The target was an iron-sulfur cluster biosynthesis family protein from Paenibacillaceae, with the sequence: MIKMEVSPLAARRLRDNLGNQPGVIKLYYDTEGCGCDGVNTLLIQSQKGQFDLPIDAGDLSFVVDQQHQIFYEDTLWLDAEENYPTFKLSGKSSTYSTNVQLRDMRQASAI

The starting design was a minibinder of 91 residues: GPRVLYKLEREVDVSEPDASADRLAERLRREGSDVFRRQYGLSDESIRIGVSPFRNRVRLAAREARDRGLRMRVVFEILENKPPLTIDPYR

Co-folded model of the target and the binder:
Amino acid sequence: MIKMEVSPLAARRLRDNLGNQPGVIKLYYDTEGCGCDGVNTLLIQSQKGQFDLPIDAGDLSFVVDQQHQIFYEDTLWLDAEENYPTFKLSGKSSTYSTNVQLRDMRQASAI
Amino acid sequence: GPRVLYKLEREVDVSEPDASADRLAERLRREGSDVFRRQYGLSDESIRIGVSPFRNRVRLAAREARDRGLRMRVVFEILENKPPLTIDPYR
Repeated sequence: MIKMEVSPLAARRLRDNLGNQPGVIKLYYDTEGCGCDGVNTLLIQSQKGQFDLPIDAGDLSFVVDQQHQIFYEDTLWLDAEENYPTFKLSGKSSTYSTNVQLRDMRQASAI
Repeated sequence: GPRVLYKLEREVDVSEPDASADRLAERLRREGSDVFRRQYGLSDESIRIGVSPFRNRVRLAAREARDRGLRMRVVFEILENKPPLTIDPYR
């Protein structure tokens, strides 16, 4: 099981975006879009997917698709800065992405 | 120790971070696909997804190593229940 060390600012930002609605935070690598380098993305979803596995992030509900988990180190760090809306994802040996976006997908999957 | 299902170990030319990352990613895709499919049941999409962040990690680390005047080795191993990538900058 992957362990995610979430900084206090990152955790506060995640909780603010989760609000009072039920949700899980999915670690997802987005290869579609604008032609920039792909980056890990955090998706807020109403519930975990059938093949999602838990990530140990304390009281935050993090998941990852079982087919993607082998590409991550056993311990990850998620950090944020006051003046930037994105997150930094890193491991013990390297940085995964300095531009992790958070997308709330619950409105798209509601009803 | 855990069983090694696949290993890629290469010194990286940090003077060319983008090109070096692209070459290693293509080698990983080509050489690792059988293990990804047969041992882990990964789809072609999941392999493409996994190779892409590997390329990005190598590129970022190579850029940092170049900026710091360090050499860099990549070790990508598929072990039972272990993460597959280790990056070791050294002089």

The site on the target combined a hydrophobic patch, formed by I70 and F71 on a helix and Y29 on a strand, with largely polar loops bearing D37, Q67, E73 and the stretch from S93 to S97. The binder's first helix and the following loop lay against target I70, F71 and Q67, while its second helix met Y29 and the polar loops. Structures were computed rather than measured, as was every verdict on whether a replacement strengthened, weakened or maintained binding. Each variant was made from the running best, initially the starting design, and compared with it.

The first variant carried R57->T in the binder's second helix. The arginine had formed a salt bridge with target E73, hydrogen-bonded to S93, S94 and Y96, and rested against Y96. The variant was predicted to bind worse, and it could not be placed reliably on the target. Threonine is short and uncharged, so it probably could not sustain this polar network.

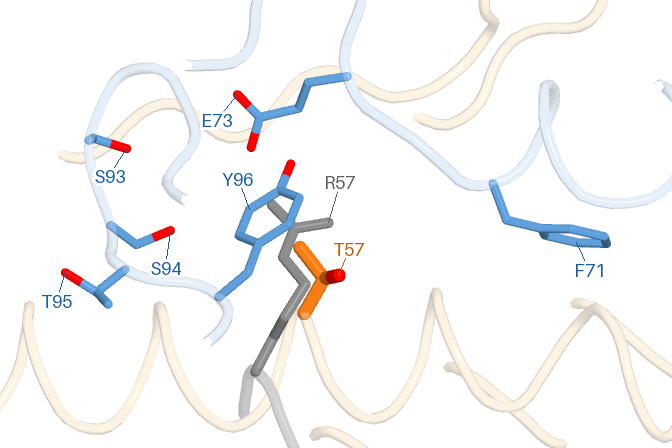
R57->T with target E73, S93, S94 and Y96, showing the old side chain in gray, the new one in orange and target residues in blue. Each close-up shows one of several predicted models, with close polar atoms joined by dashes; the text counts only contacts that most of the models share.

V35->L lengthened a side chain in the first helix that had no consistent contact with the target. The replacement was predicted to be harmful, and the binding arrangement became uncertain. The interface contacts offered no explanation.

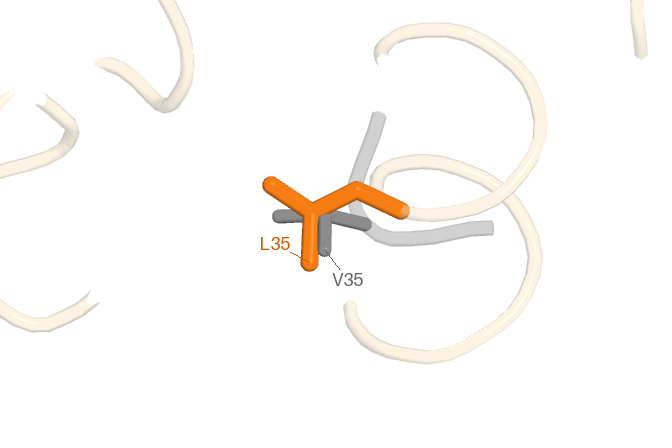
V35->L, overlaid on the earlier design's pose, with no target residue near enough to draw.

At the next position in that helix, F36->L replaced a ring that lay against target I70 and F71. This variant was inferior by the score and yielded no dependable model of the complex. In the starting design, the smaller leucine may have covered the hydrophobic patch too poorly to hold the binder in place.

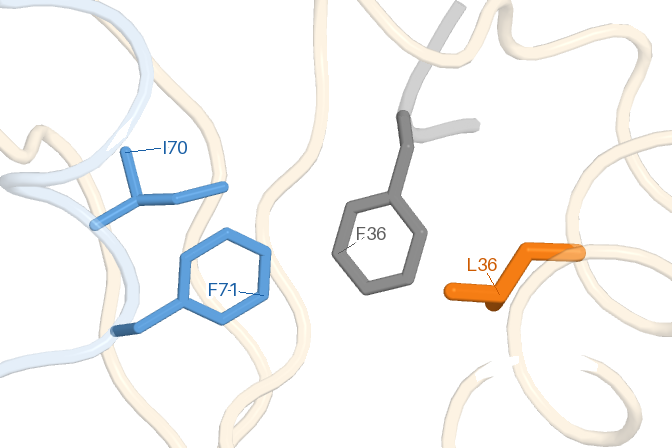
F36->L, overlaid on the earlier design's pose, with target I70 and F71.

S46->T added a methyl group to a second-helix residue that both touched and hydrogen-bonded to target Q67. Predicted binding worsened, and the new contacts could not be established. Threonine retains a hydroxyl group, so the likelier difficulty was its branched shape, which takes more room and suits a helix less well.

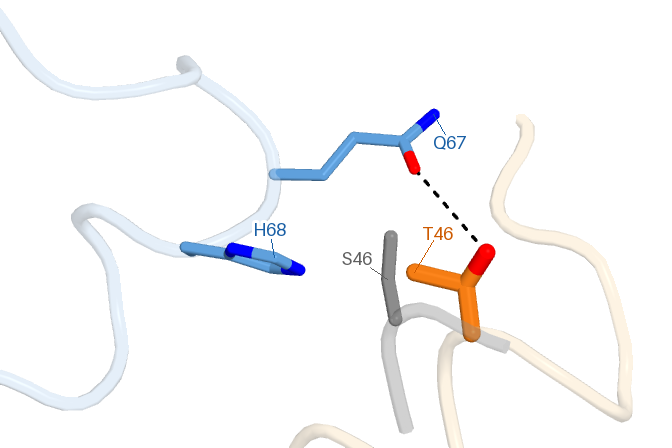
S46->T beside target Q67 and H68.

One turn along the helix, G50->P altered a glycine that only grazed target F71. The score ranked the variant as inferior, and its position on the target was unresolved. Proline lacks the amide hydrogen needed for helical hydrogen bonding and might have distorted the backbone.

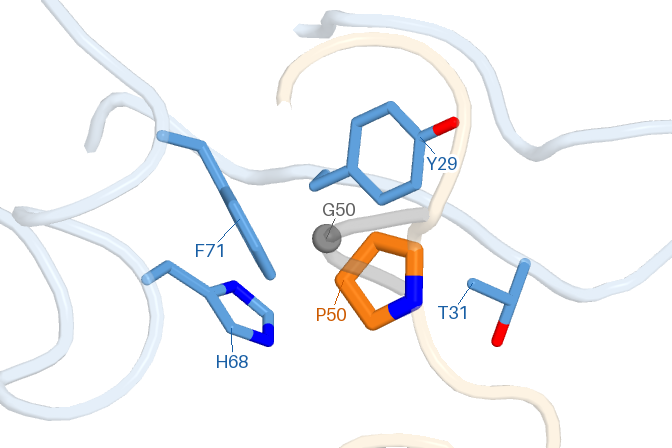
G50->P with target Y29, T31, H68 and F71.

G50->S put a small polar side chain at the same position, on the fringe of target F71. It too was predicted to be harmful, with no trustworthy placement of the binder. Since serine and proline both fared poorly, there may have been little room for any side chain here, although the contacts did not establish this.

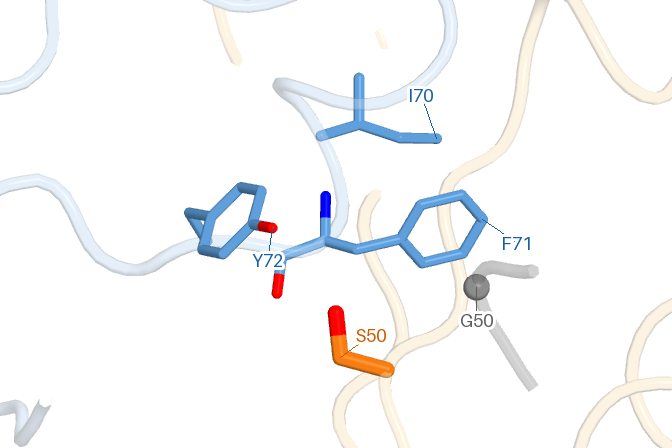
G50->S, overlaid on the earlier design's pose, with target I70, F71 and Y72.

The next variant combined R59->N in the second helix with F76->A in the second strand. The arginine had made a salt bridge with target D37, and the phenylalanine had lightly brushed target F71. The pair was predicted to bind worse and gave no well-defined complex. Loss of the charge pair or of a large hydrophobic side chain supporting the binder's fold could have been responsible, but the two effects were not separated.

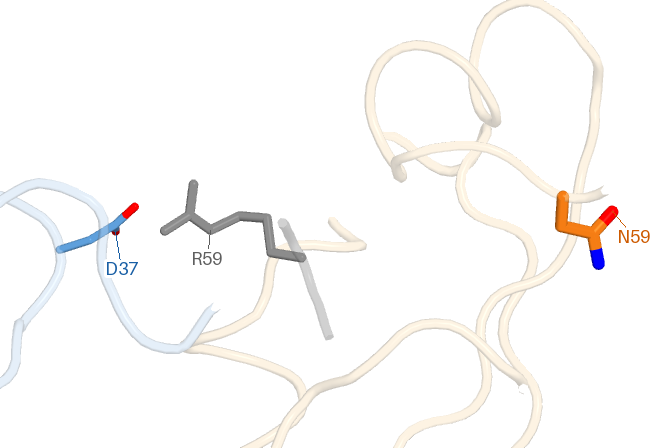
R59->N, overlaid on the earlier design's pose, with target D37.

N56->Y exchanged a second-helix amide, hydrogen-bonded to the backbone of target Y96, for an aromatic ring. The result was inferior by the score, and its contacts were too uncertain to describe. Tyrosine holds its polar group much farther out than asparagine does and probably could not reproduce so close an interaction.

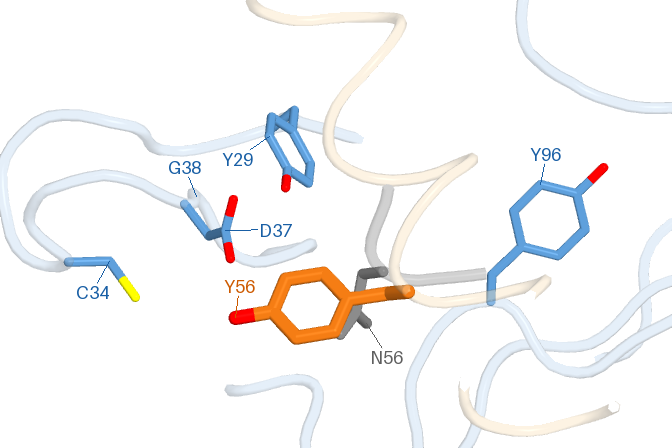
N56->Y among target Y29, C34, D37, G38 and Y96.

D67->E in the binder's second helix was made together with P89->I in its third strand. Neither original residue had a persistent contact with the target. The variant was superior by the score and became the running best, carrying both replacements forward. The new residues made no steady contact either, so the interface did not explain the gain. Glutamate generally suits helices better than aspartate, and isoleucine suits strands better than proline, so either or both may have steadied the fold.

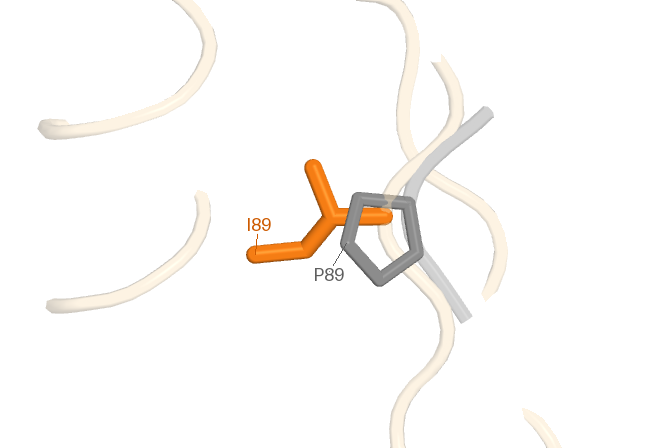
P89->I, with no target residue close enough to be shown.

I47->F introduced a ring into the second helix where isoleucine had made only glancing contact with target F71. The replacement was predicted to be harmless but brought no clear gain, and it was not retained. Phenylalanine touched F71 just as marginally, and binder N56 lost its hydrogen bond to the backbone of target Y96. The added bulk apparently found little additional target surface to cover.

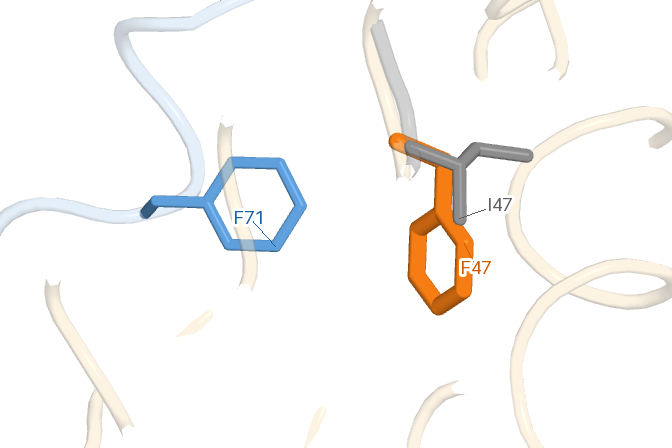
I47->F near target F71.

I49->N placed a polar amide at a second-helix position that, in the running best, leaned on target T31. The variant was predicted to bind worse, and no reliable bound arrangement emerged. This position probably needed a nonpolar surface, since burying an amide is costly unless it finds hydrogen-bonding partners.

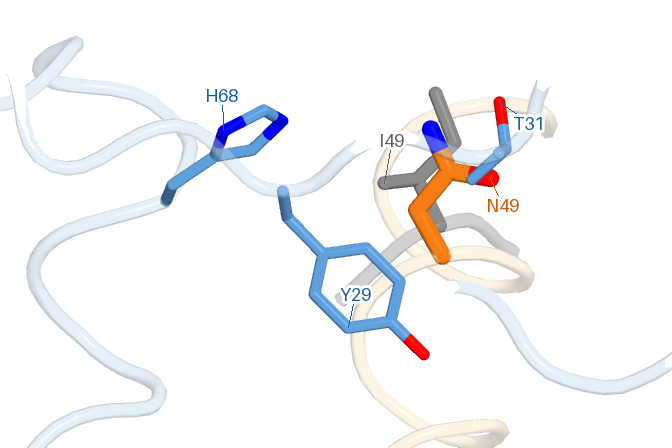
I49->N with target Y29, T31 and H68.

P53->M replaced a proline within the second helix that sat against target Y29. This variant was predicted to bind far better and became the running best. Methionine kept the contact with Y29 and also reached target F71, Y72 and Y96. New hydrogen bonds joined the backbone of binder S43 to target Q67, binder S46 to target H68, and binder S52 to target Y29. The long, flexible, nonpolar side chain probably filled the space among the aromatic rings, and removing proline may also have made the helix more regular.

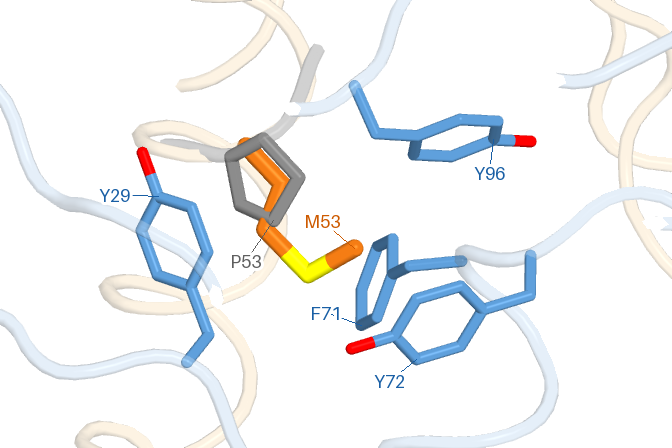
P53->M among target Y29, F71, Y72 and Y96.

With methionine in place, R57->Y changed the arginine that still paired with target E73 and hydrogen-bonded to S93, S94 and Y96. The replacement was predicted to be harmful. Tyrosine lay against target Y29, Y72 and Y96 and hydrogen-bonded to target N40, while binder I49, F76 and P83 gained contacts with target H68, F71 and D74, respectively. However, the arginine's polar network disappeared, as did the bond from binder S46 to target H68. Target Y29 also lost its contact with binder I49 and its bond to the binder S52 backbone. The new packing apparently could not repay these losses.

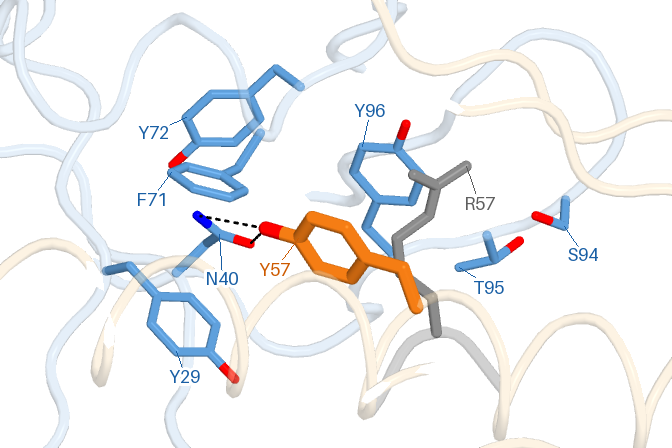
R57->Y with target Y29, N40, Y72 and Y96.

Y40->V and R57->V together shortened a side chain in each of the two helices. The tyrosine had rested on target I70, and the arginine had engaged target E73 and the loop around S94. By the score, this variant was far inferior. Binder V40 scarcely reached I70, and V57 kept only a nonpolar contact with target Y96. Binder I49, F76 and P83 gained the same contacts as in the preceding variant, but M53 lost its packing with target Y96, N56 its bond to that residue's backbone, and L60 its contact with target T95. Removing the arginine probably contributed, given the other results at that position, although the share of each replacement was unknown.

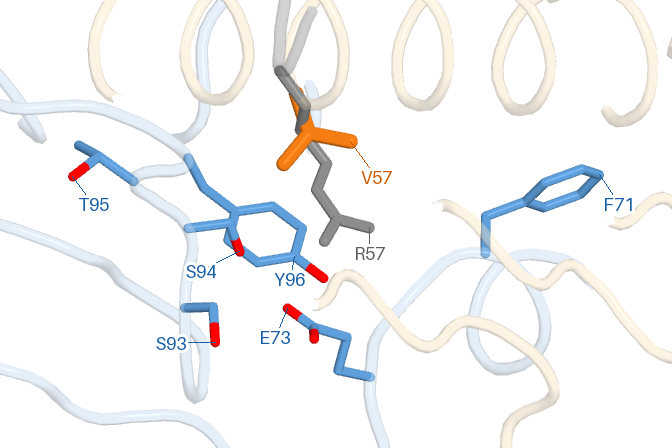
R57->V with target E73, S93, S94, T95 and Y96.

I49->V and L60->F altered two hydrophobic residues of the second helix, which touched target Y29 and T95, respectively. Predicted binding was about the same, and the running best was kept. Binder V49 met target Y29 and H68, while F60 spread along target T95, Y96, S97 and T98. Binder N56 traded its bond to the target Y96 backbone for bonds to target Y29 and the G38 backbone. Gains and losses may have offset each other, for the broader contact brought no clear advantage.

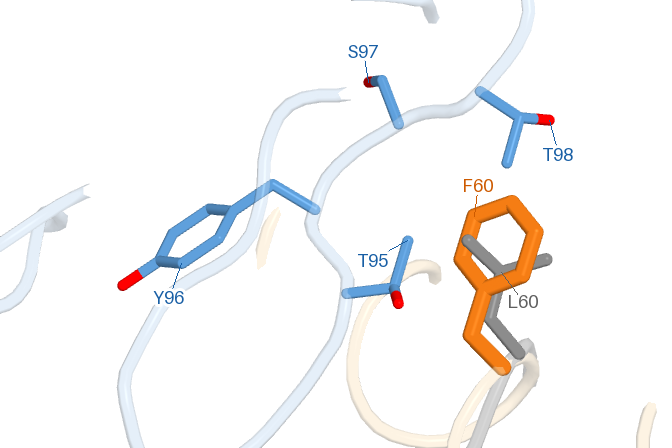
L60->F alongside target T95, Y96, S97 and T98.

In the loop between the helices, L42->W enlarged a residue nestled against target Q67, I70 and F71. The variant was inferior by the score. Tryptophan still touched I70 and F71 but no longer Q67, which also lost its hydrogen bonds with the backbone of binder G41 and with the backbone and side chain of binder S43. The bulky ring probably displaced the loop from its polar partner.

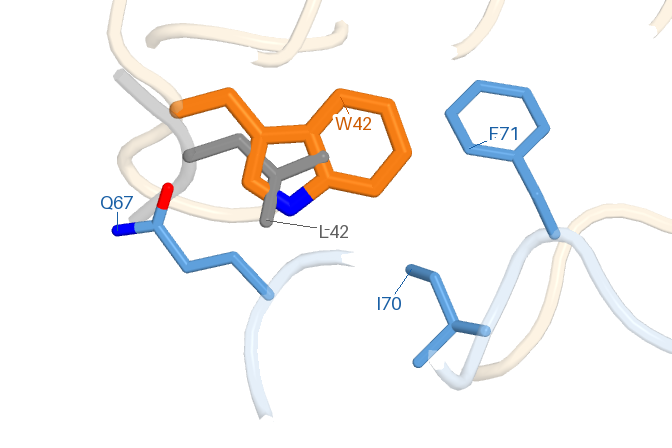
L42->W with target Q67, I70 and F71.

F36->L was then tried again, this time with Y40->F. In the running best, these first-helix residues contacted target F71 and I70, respectively. The combination was predicted to be harmless, though no better, and was not carried forward. Both new side chains kept those contacts, suggesting that nonpolar bulk mattered more at binder position 40 than the hydroxyl group. Leucine at position 36 had been unfavorable in the starting design. The intervening replacements may have made the interface more tolerant, or Y40->F may have compensated.

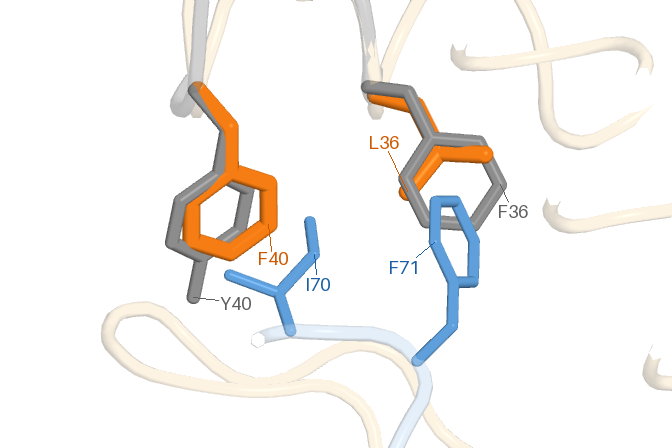
F36->L and Y40->F with target I70 and F71.

P84->R put a long, charged side chain in the third strand, where proline had lain against target I70. The replacement was predicted to be helpful, and the variant became the running best. Arginine itself made no lasting contact with the target, but binder K82 now met target I70, binder P83 met target F71, and binder I49 met target H68. The benefit was probably indirect, with removal of the proline allowing the neighboring residues to settle onto the hydrophobic patch.

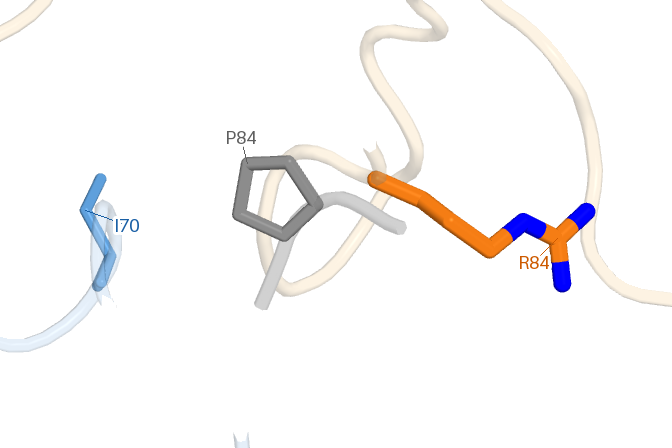
P84->R with target I70.

The best design overall thus carried P53->M, D67->E, P84->R and P89->I. It was predicted to bind far better than the starting design, and its interface was modelled with confidence. Its sequence was: GPRVLYKLEREVDVSEPDASADRLAERLRREGSDVFRRQYGLSDESIRIGVSMFRNRVRLAAREARERGLRMRVVFEILENKPRLTIDIYR

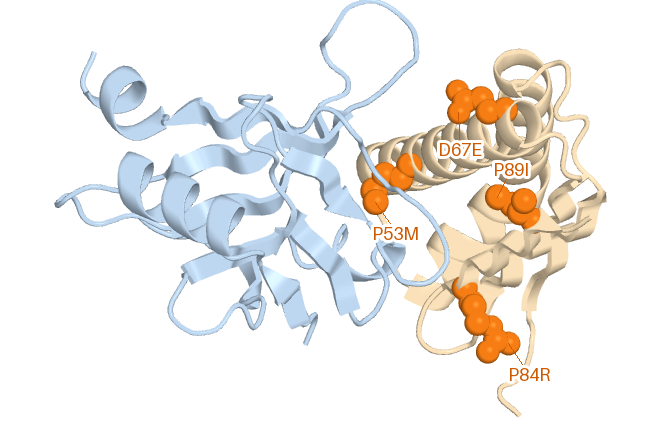
The final complex, with the target in pale blue, the binder in pale orange and the side chains that differ from the start as orange spheres.

Taken together, the predictions favored a binder whose second helix combined hydrophobic packing with specific polar contacts. Methionine at binder position 53, reaching among target Y29, F71, Y72 and Y96, gave the clearest gain. Arginine at position 57, tied to target E73, S93, S94 and Y96, was preferred over each alternative tried. The favored helix also kept serine at 46 for target Q67 and H68, a nonpolar branched residue at 49, glycine at 50 and asparagine at 56. Its arginines at 55 and 59 paired with target D37, although neither was tested alone.

Outside that helix, the predictions favored covering target I70 and F71 with hydrophobic side chains at binder positions 36, 40 and 42, supported by binder K82 and P83, while preserving the loop's hydrogen bonds to target Q67. They disfavored tryptophan at 42, larger side chains at 46, 50 and 56, a polar amide at 49, and leucine at 35. Every predicted improvement included the removal of a proline from a helix or strand, whereas extra aromatic contacts gave no advantage when existing polar interactions were lost.